The binder covers a patch of helix, strand and loop on an Ada DNA repair metal-binding domain-containing protein from Alphaproteobacteria. The surface mixes small side chains, such as alanine, serine, threonine and valine, with charged ones.

Target sequence: MFEAELDDARWAQVQSRDRAADGRFWCVVATTRIYCRPSCPARPHRRNVSFHDSLASARATGARACKRCDPDAA

The binder is a nanobody (VHH), and it starts as: QLQLVESGGGLVQAGGSLRLSCTASGSTFAMGWFRQGPGKEREFVAWINLKGDSIYYVDSVKGRFTISRDNAKNTLYLQMNSLKSEDTAVYYCAAMSSRSLRWAYWGKGTRVTVSS

Every structure and outcome here comes from a model's prediction, and none from an experiment. Positions run sequentially along each chain and follow no antibody numbering scheme. Each round starts from the best design so far and is compared with it.

Round 1. Do W to F at position 47 and R to H at position 102, made together, leave the binder's affinity intact?

Prediction: No, affinity drops. In the starting design, binder W47 hydrogen-bonds to the backbone of target A56 and rests against target R59 and A60. Binder R102 forms a salt bridge with target D7, hydrogen-bonds to the backbone of target V49 and lies against target S50. The variant cannot be placed reliably on the target, and neither change can be blamed alone.

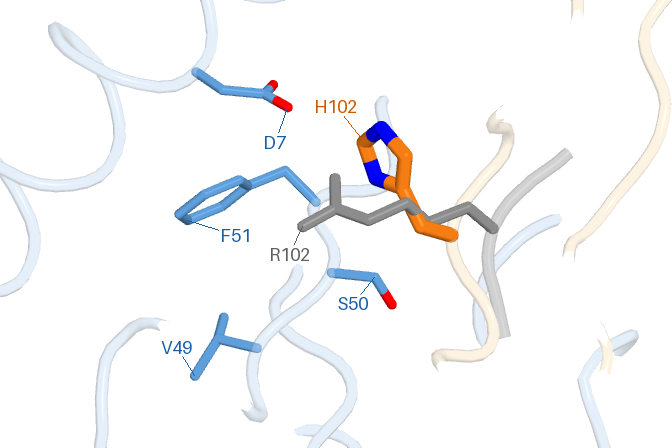
R to H at position 102 beside target D7, V49 and S50, with the old side chain gray, the new one orange and target residues blue. In every panel, a dashed line is a polar contact in that particular model; the description keeps to bonds found in a majority of the models.

Round 2. If L to G at position 101 were made, would you call the result a stronger or weaker binder?

Prediction: Weaker. Binder L101 nestles among target V28, A30, R33 and T61, while its backbone hydrogen-bonds to target S50 and H52. The variant's binding position is uncertain, but glycine presumably leaves that hollow empty and loosens the loop.

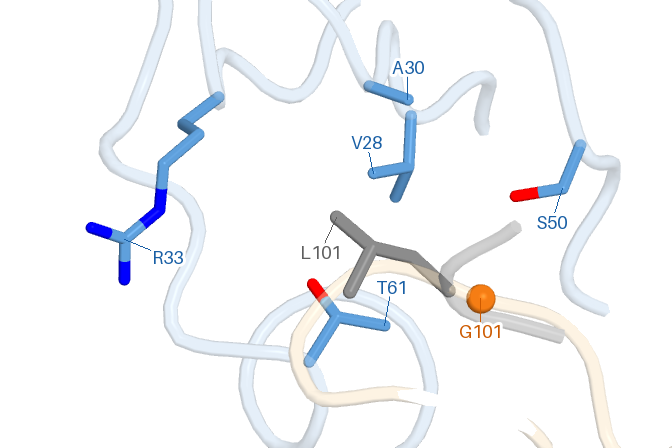
L to G at position 101, among target V28, A30, R33 and T61.

Round 3. Is Y to I at position 56 likely to make the binder stickier toward the target?

Prediction: No, likely less sticky. Binder Y56 lies against A56 in a target helix. No dependable arrangement emerges with isoleucine, whose branched shape may cover the alanine less well than a flat ring does.

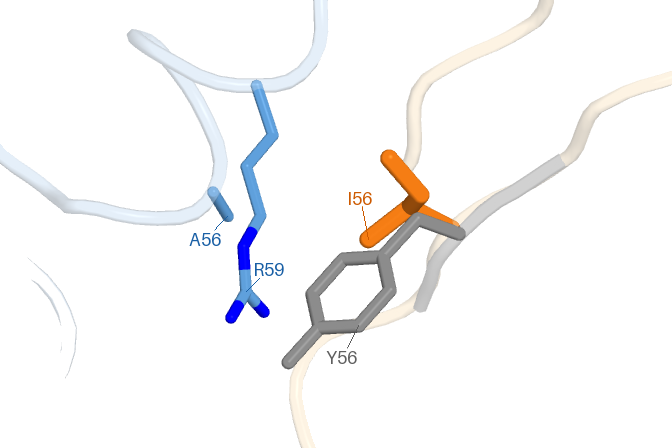
Y to I at position 56, overlaid on the earlier design's pose near target A56 and R59.

Round 4. Is R to L at position 102 likely to strengthen binding?

Prediction: No, it probably weakens it. Leucine has neither the charge to pair with target D7 nor a side-chain donor for the backbone of target V49. Losing both links is a plausible cause, though the variant's own contacts are unresolved.

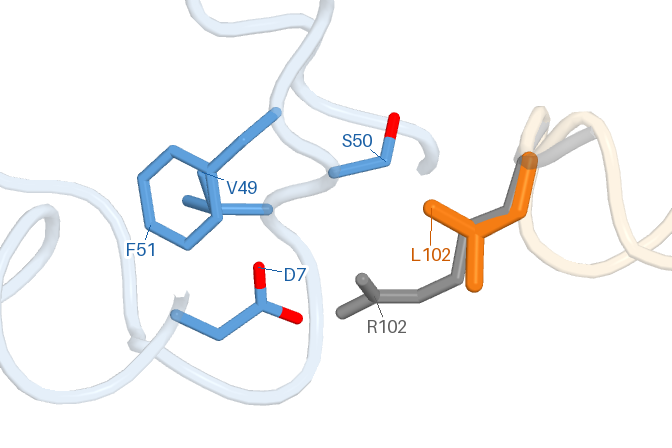
R to L at position 102, overlaid on the earlier design's pose near target D7, V49 and S50.

Round 5. Does S to N at position 98 weaken or strengthen the binder's association with the target?

Prediction: It strengthens it. Binder S98 has no lasting contact with the target, whereas N98 hydrogen-bonds to target R33 through both backbone and side chain. Asparagine reaches farther than serine, and its amide oxygen is a good acceptor for arginine, which probably explains the gain. N98 is carried forward.

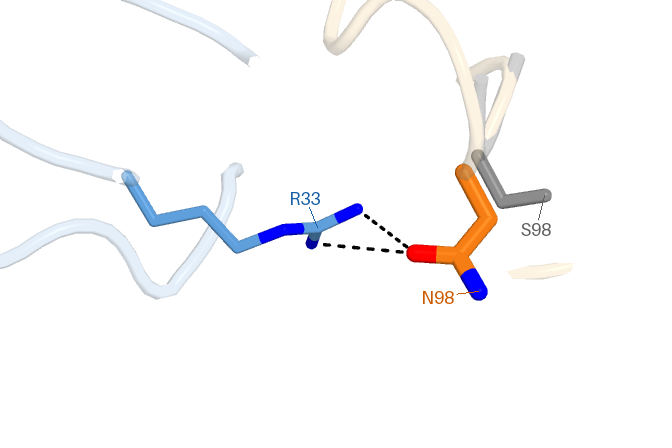
S to N at position 98, beside target R33.

Round 6. What is the expected binding outcome of S to G at position 100?

Prediction: Probably much diminished binding. Binder S100 only grazes target A30 and S50, and the variant has no trustworthy placement, so contacts do not explain a loss this large. Glycine may make the loop too flexible just ahead of binder L101 and R102.

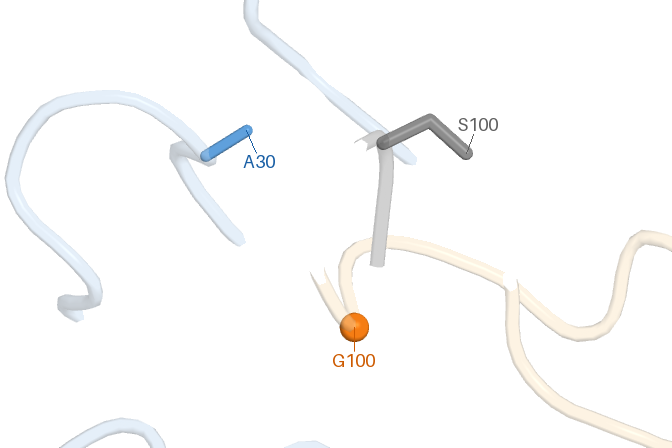
S to G at position 100, overlaid on the earlier design's pose near target A30.

Round 7. Does F to N at position 29 leave the binder's affinity intact?

Prediction: No, affinity drops. Binder F29 brushes target T61, and N29 keeps no regular contact at all. So faint a touch is only a partial explanation, and the ring may also help shape its own loop.

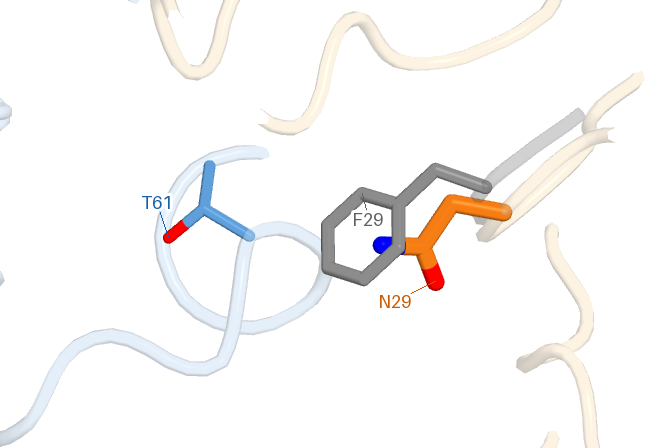
F to N at position 29, near target T61.

Round 8. If L to T at position 101 were made, would you expect a stronger or weaker binder?

Prediction: Much weaker. Threonine is shorter and more polar than leucine and branches next to the backbone. The model settles on no clear complex, but threonine probably cannot fill the space leucine occupies among target V28, A30, R33 and T61.

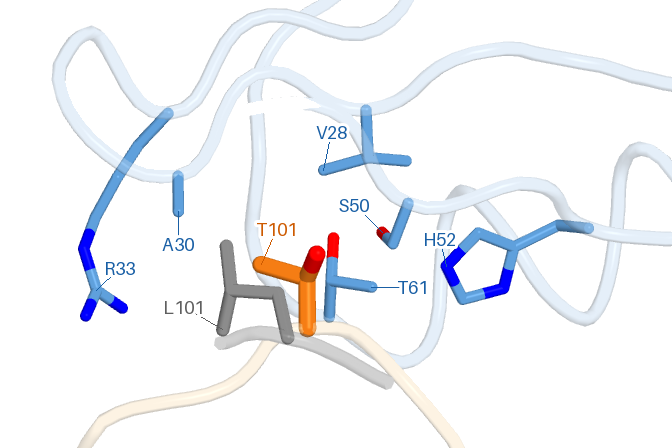
L to T at position 101, overlaid on the earlier design's pose among target V28, A30, R33 and T61.

Round 9. Is W to F at position 103 likely to make the binder stickier?

Prediction: No, likely far less sticky. Binder W103 hydrogen-bonds to target S57 and leans on target A60. Phenylalanine is still aromatic, but it is smaller and lacks the ring NH that donates the bond. Either difference could matter, and where the variant sits is unclear.

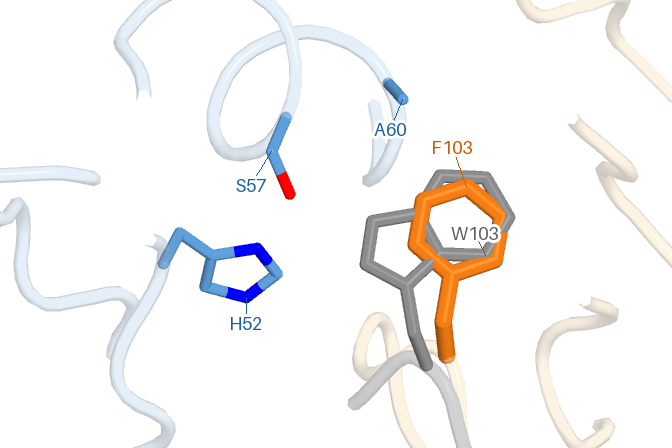
W to F at position 103, overlaid on the earlier design's pose near target H52, S57 and A60.

Round 10. Are Y to F at position 56 and R to D at position 99 together likely to strengthen binding?

Prediction: No, they are probably neutral. Binder F56 meets target A56 as the tyrosine does. Binder R99 skims target A30 and R33, while D99 skims only the alanine. The ring is preserved and the charge reversal falls at the fringe of the interface, which may be why the pair is tolerated. Neither change is kept.

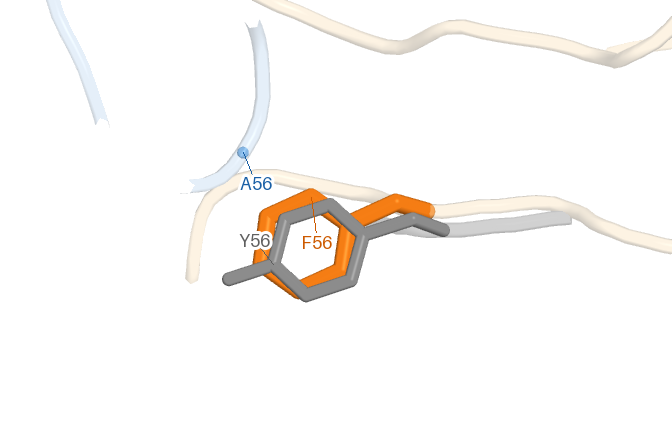
Y to F at position 56, beside target A56.

Round 11. Does A to S at position 30 of the binder weaken or strengthen its association with the target?

Prediction: It strengthens it. Binder A30 hardly reaches target A60, but S30 hydrogen-bonds to that residue's backbone. The hydroxyl seems to turn a glancing touch into a specific link with little added bulk. S30 joins N98 in the best design so far.

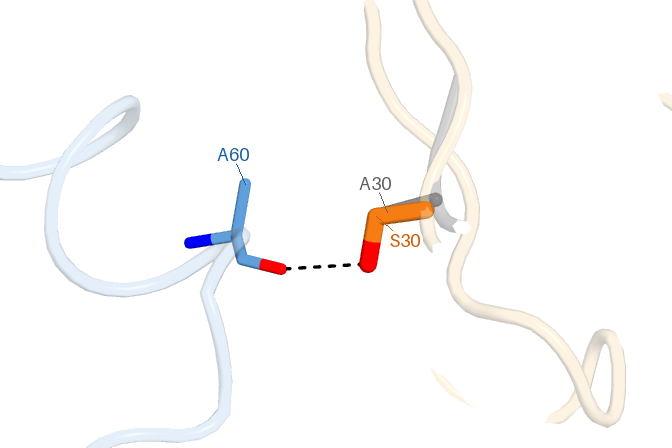
A to S at binder position 30, beside target A60.

Round 12. What is the expected binding outcome of Y to V at position 56?

Prediction: Probably much diminished binding. The ring that covers target A56 is gone, and the variant finds no convincing fit. Valine and isoleucine both fare poorly here, suggesting that hydrophobicity is not enough without the breadth of a ring.

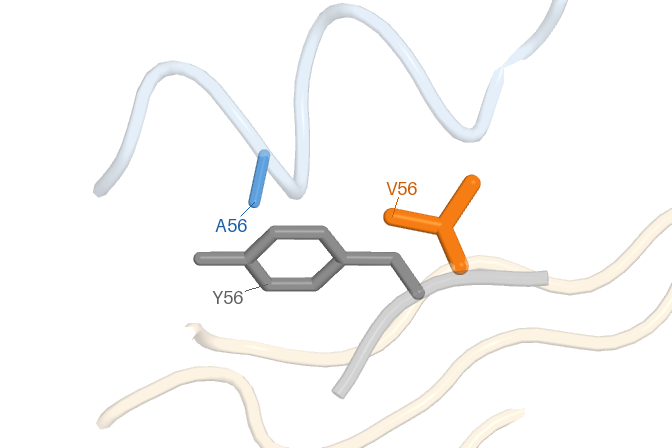
Y to V at position 56, beside target A56.

Round 13. With binder N98 and S30 now in place, does R to L at position 102 leave affinity intact?

Prediction: No, affinity drops sharply. As in round 4, leucine cannot reproduce arginine's links to target D7 and V49, and the complex is poorly defined. The hydrogen bonds gained elsewhere apparently do not compensate.

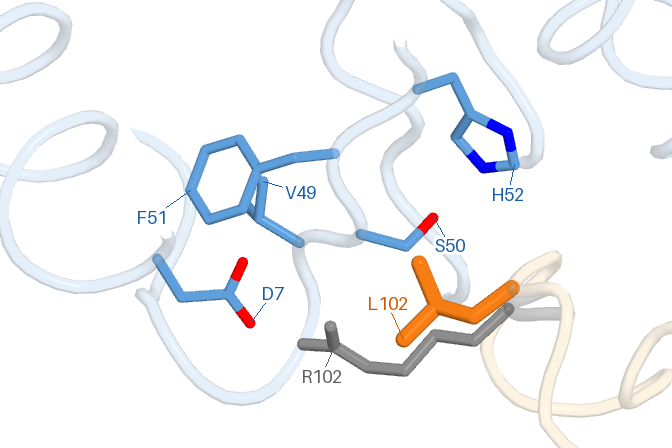
R to L at position 102, overlaid on the earlier design's pose near target D7, V49, S50 and H52.

Round 14. If R to Q at position 102 were made, would you call the result a stronger or weaker binder?

Prediction: Weaker. Binder Q102 still lies against target S50 but loses the salt bridge to target D7 and the bond to the backbone of target V49. The loss is milder than with leucine in the same design, so a long polar side chain may do part of arginine's job.

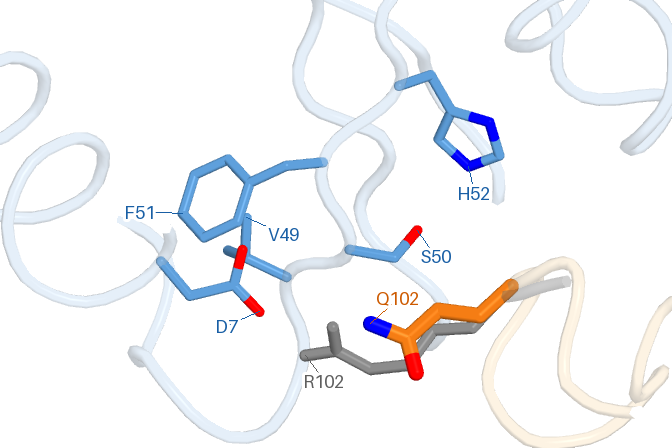
R to Q at position 102, near target D7, V49 and S50.

Round 15. Are F to Q at position 29 and W to E at position 47 together likely to make the binder stickier?

Prediction: No, likely far less sticky. Binder F29 lightly touches target R33 and T61, while binder W47 bonds to the backbone of target A56 and covers target R59 and A60. Neither replacement can be located with confidence. Burying glutamate's charge beside alanines could be costly, as could losing the ring at position 29, but the effects cannot be separated.

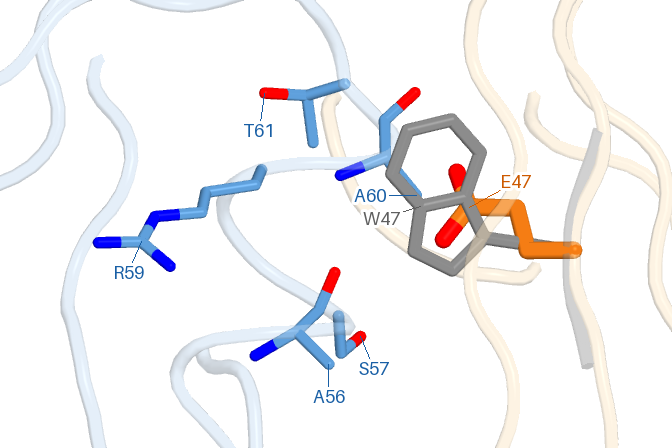
W to E at position 47, overlaid on the earlier design's pose near target A56, R59 and A60.

Round 16. Is L to F at position 101 likely to strengthen binding?

Prediction: No, it probably weakens it greatly. No reliable structure shows why, but a rigid ring may crowd the hollow lined by target V28, A30, R33 and T61. With glycine and threonine also unfavorable, this site appears to select for leucine's size and shape.

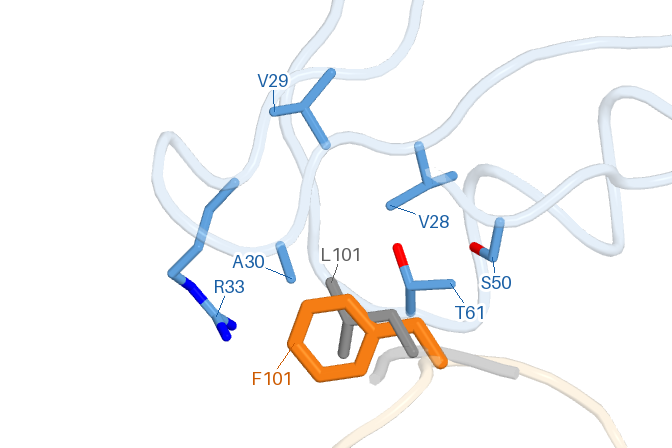
L to F at position 101, among target V28, A30, R33 and T61.

Round 17. Does Y to F at position 56, on its own, weaken or strengthen the association?

Prediction: It does neither. Both rings rest on target A56. Taken with the isoleucine and valine variants, this suggests that the ring matters and the hydroxyl adds little. The best design so far keeps Y56.

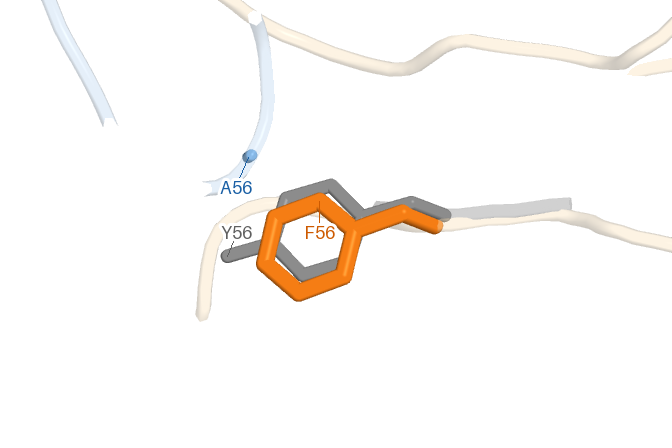
Y to F at position 56, next to target A56.

Round 18. What is the expected binding outcome of F to Y at position 29 together with W to I at position 47?

Prediction: Probably improved binding. Where binder F29 only brushes target R33 and T61, Y29 presses against T61 and hydrogen-bonds to its backbone. Binder I47 gives up tryptophan's contacts with target A56, R59 and A60 and meets target S57 instead. Elsewhere, binder F44 gains contact with target S54 and binder Y56 with target R59 and A60, while binder W103 loses its contact with target A60.

Tyrosine's hydroxyl offers a donor that phenylalanine lacks, and the smaller isoleucine may let neighboring rings settle onto the helix. Neither change is tested alone, so the credit belongs to the pair, and both are kept.

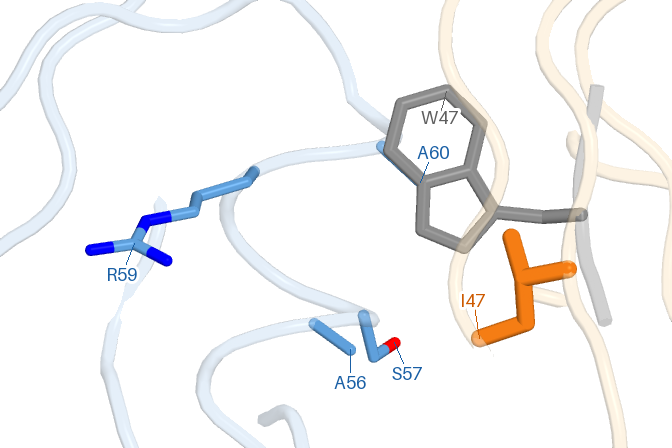
W to I at position 47, near target A56, S57, R59 and A60.

The best design overall carries F to Y at position 29, A to S at position 30, W to I at position 47 and S to N at position 98. It is predicted to bind far better than the starting design, and its interface is modelled with confidence.

Its sequence is: QLQLVESGGGLVQAGGSLRLSCTASGSTYSMGWFRQGPGKEREFVAIINLKGDSIYYVDSVKGRFTISRDNAKNTLYLQMNSLKSEDTAVYYCAAMSNRSLRWAYWGKGTRVTVSS

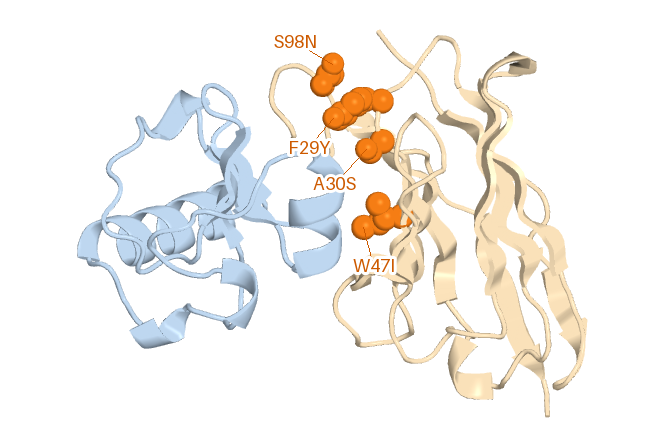
The whole final complex, with the target pale blue, the binder pale orange and the side chains that differ from the start as orange spheres.

Against this target, the predictions favor a binder anchored by positions 101 to 103: leucine to fit among target V28, A30, R33 and T61, arginine to reach target D7 and the backbone of V49, and tryptophan to bond with target S57. They also favor an aromatic ring at binder position 56, over target A56. Binder F44 and M96 add packing, though neither is varied.

Around that core, the predictions favor hydrogen-bonding side chains: asparagine at binder position 98 for target R33, and serine at position 30 for the backbone of target A60. Tyrosine at position 29 and isoleucine at position 47 are favored as a pair.

The changes predicted to be worth avoiding are glycine at binder position 100, a smaller or bulkier residue at 101, loss of arginine at 102, phenylalanine at 103, a branched aliphatic side chain at 56, asparagine at 29, and glutamine at 29 combined with glutamate at 47.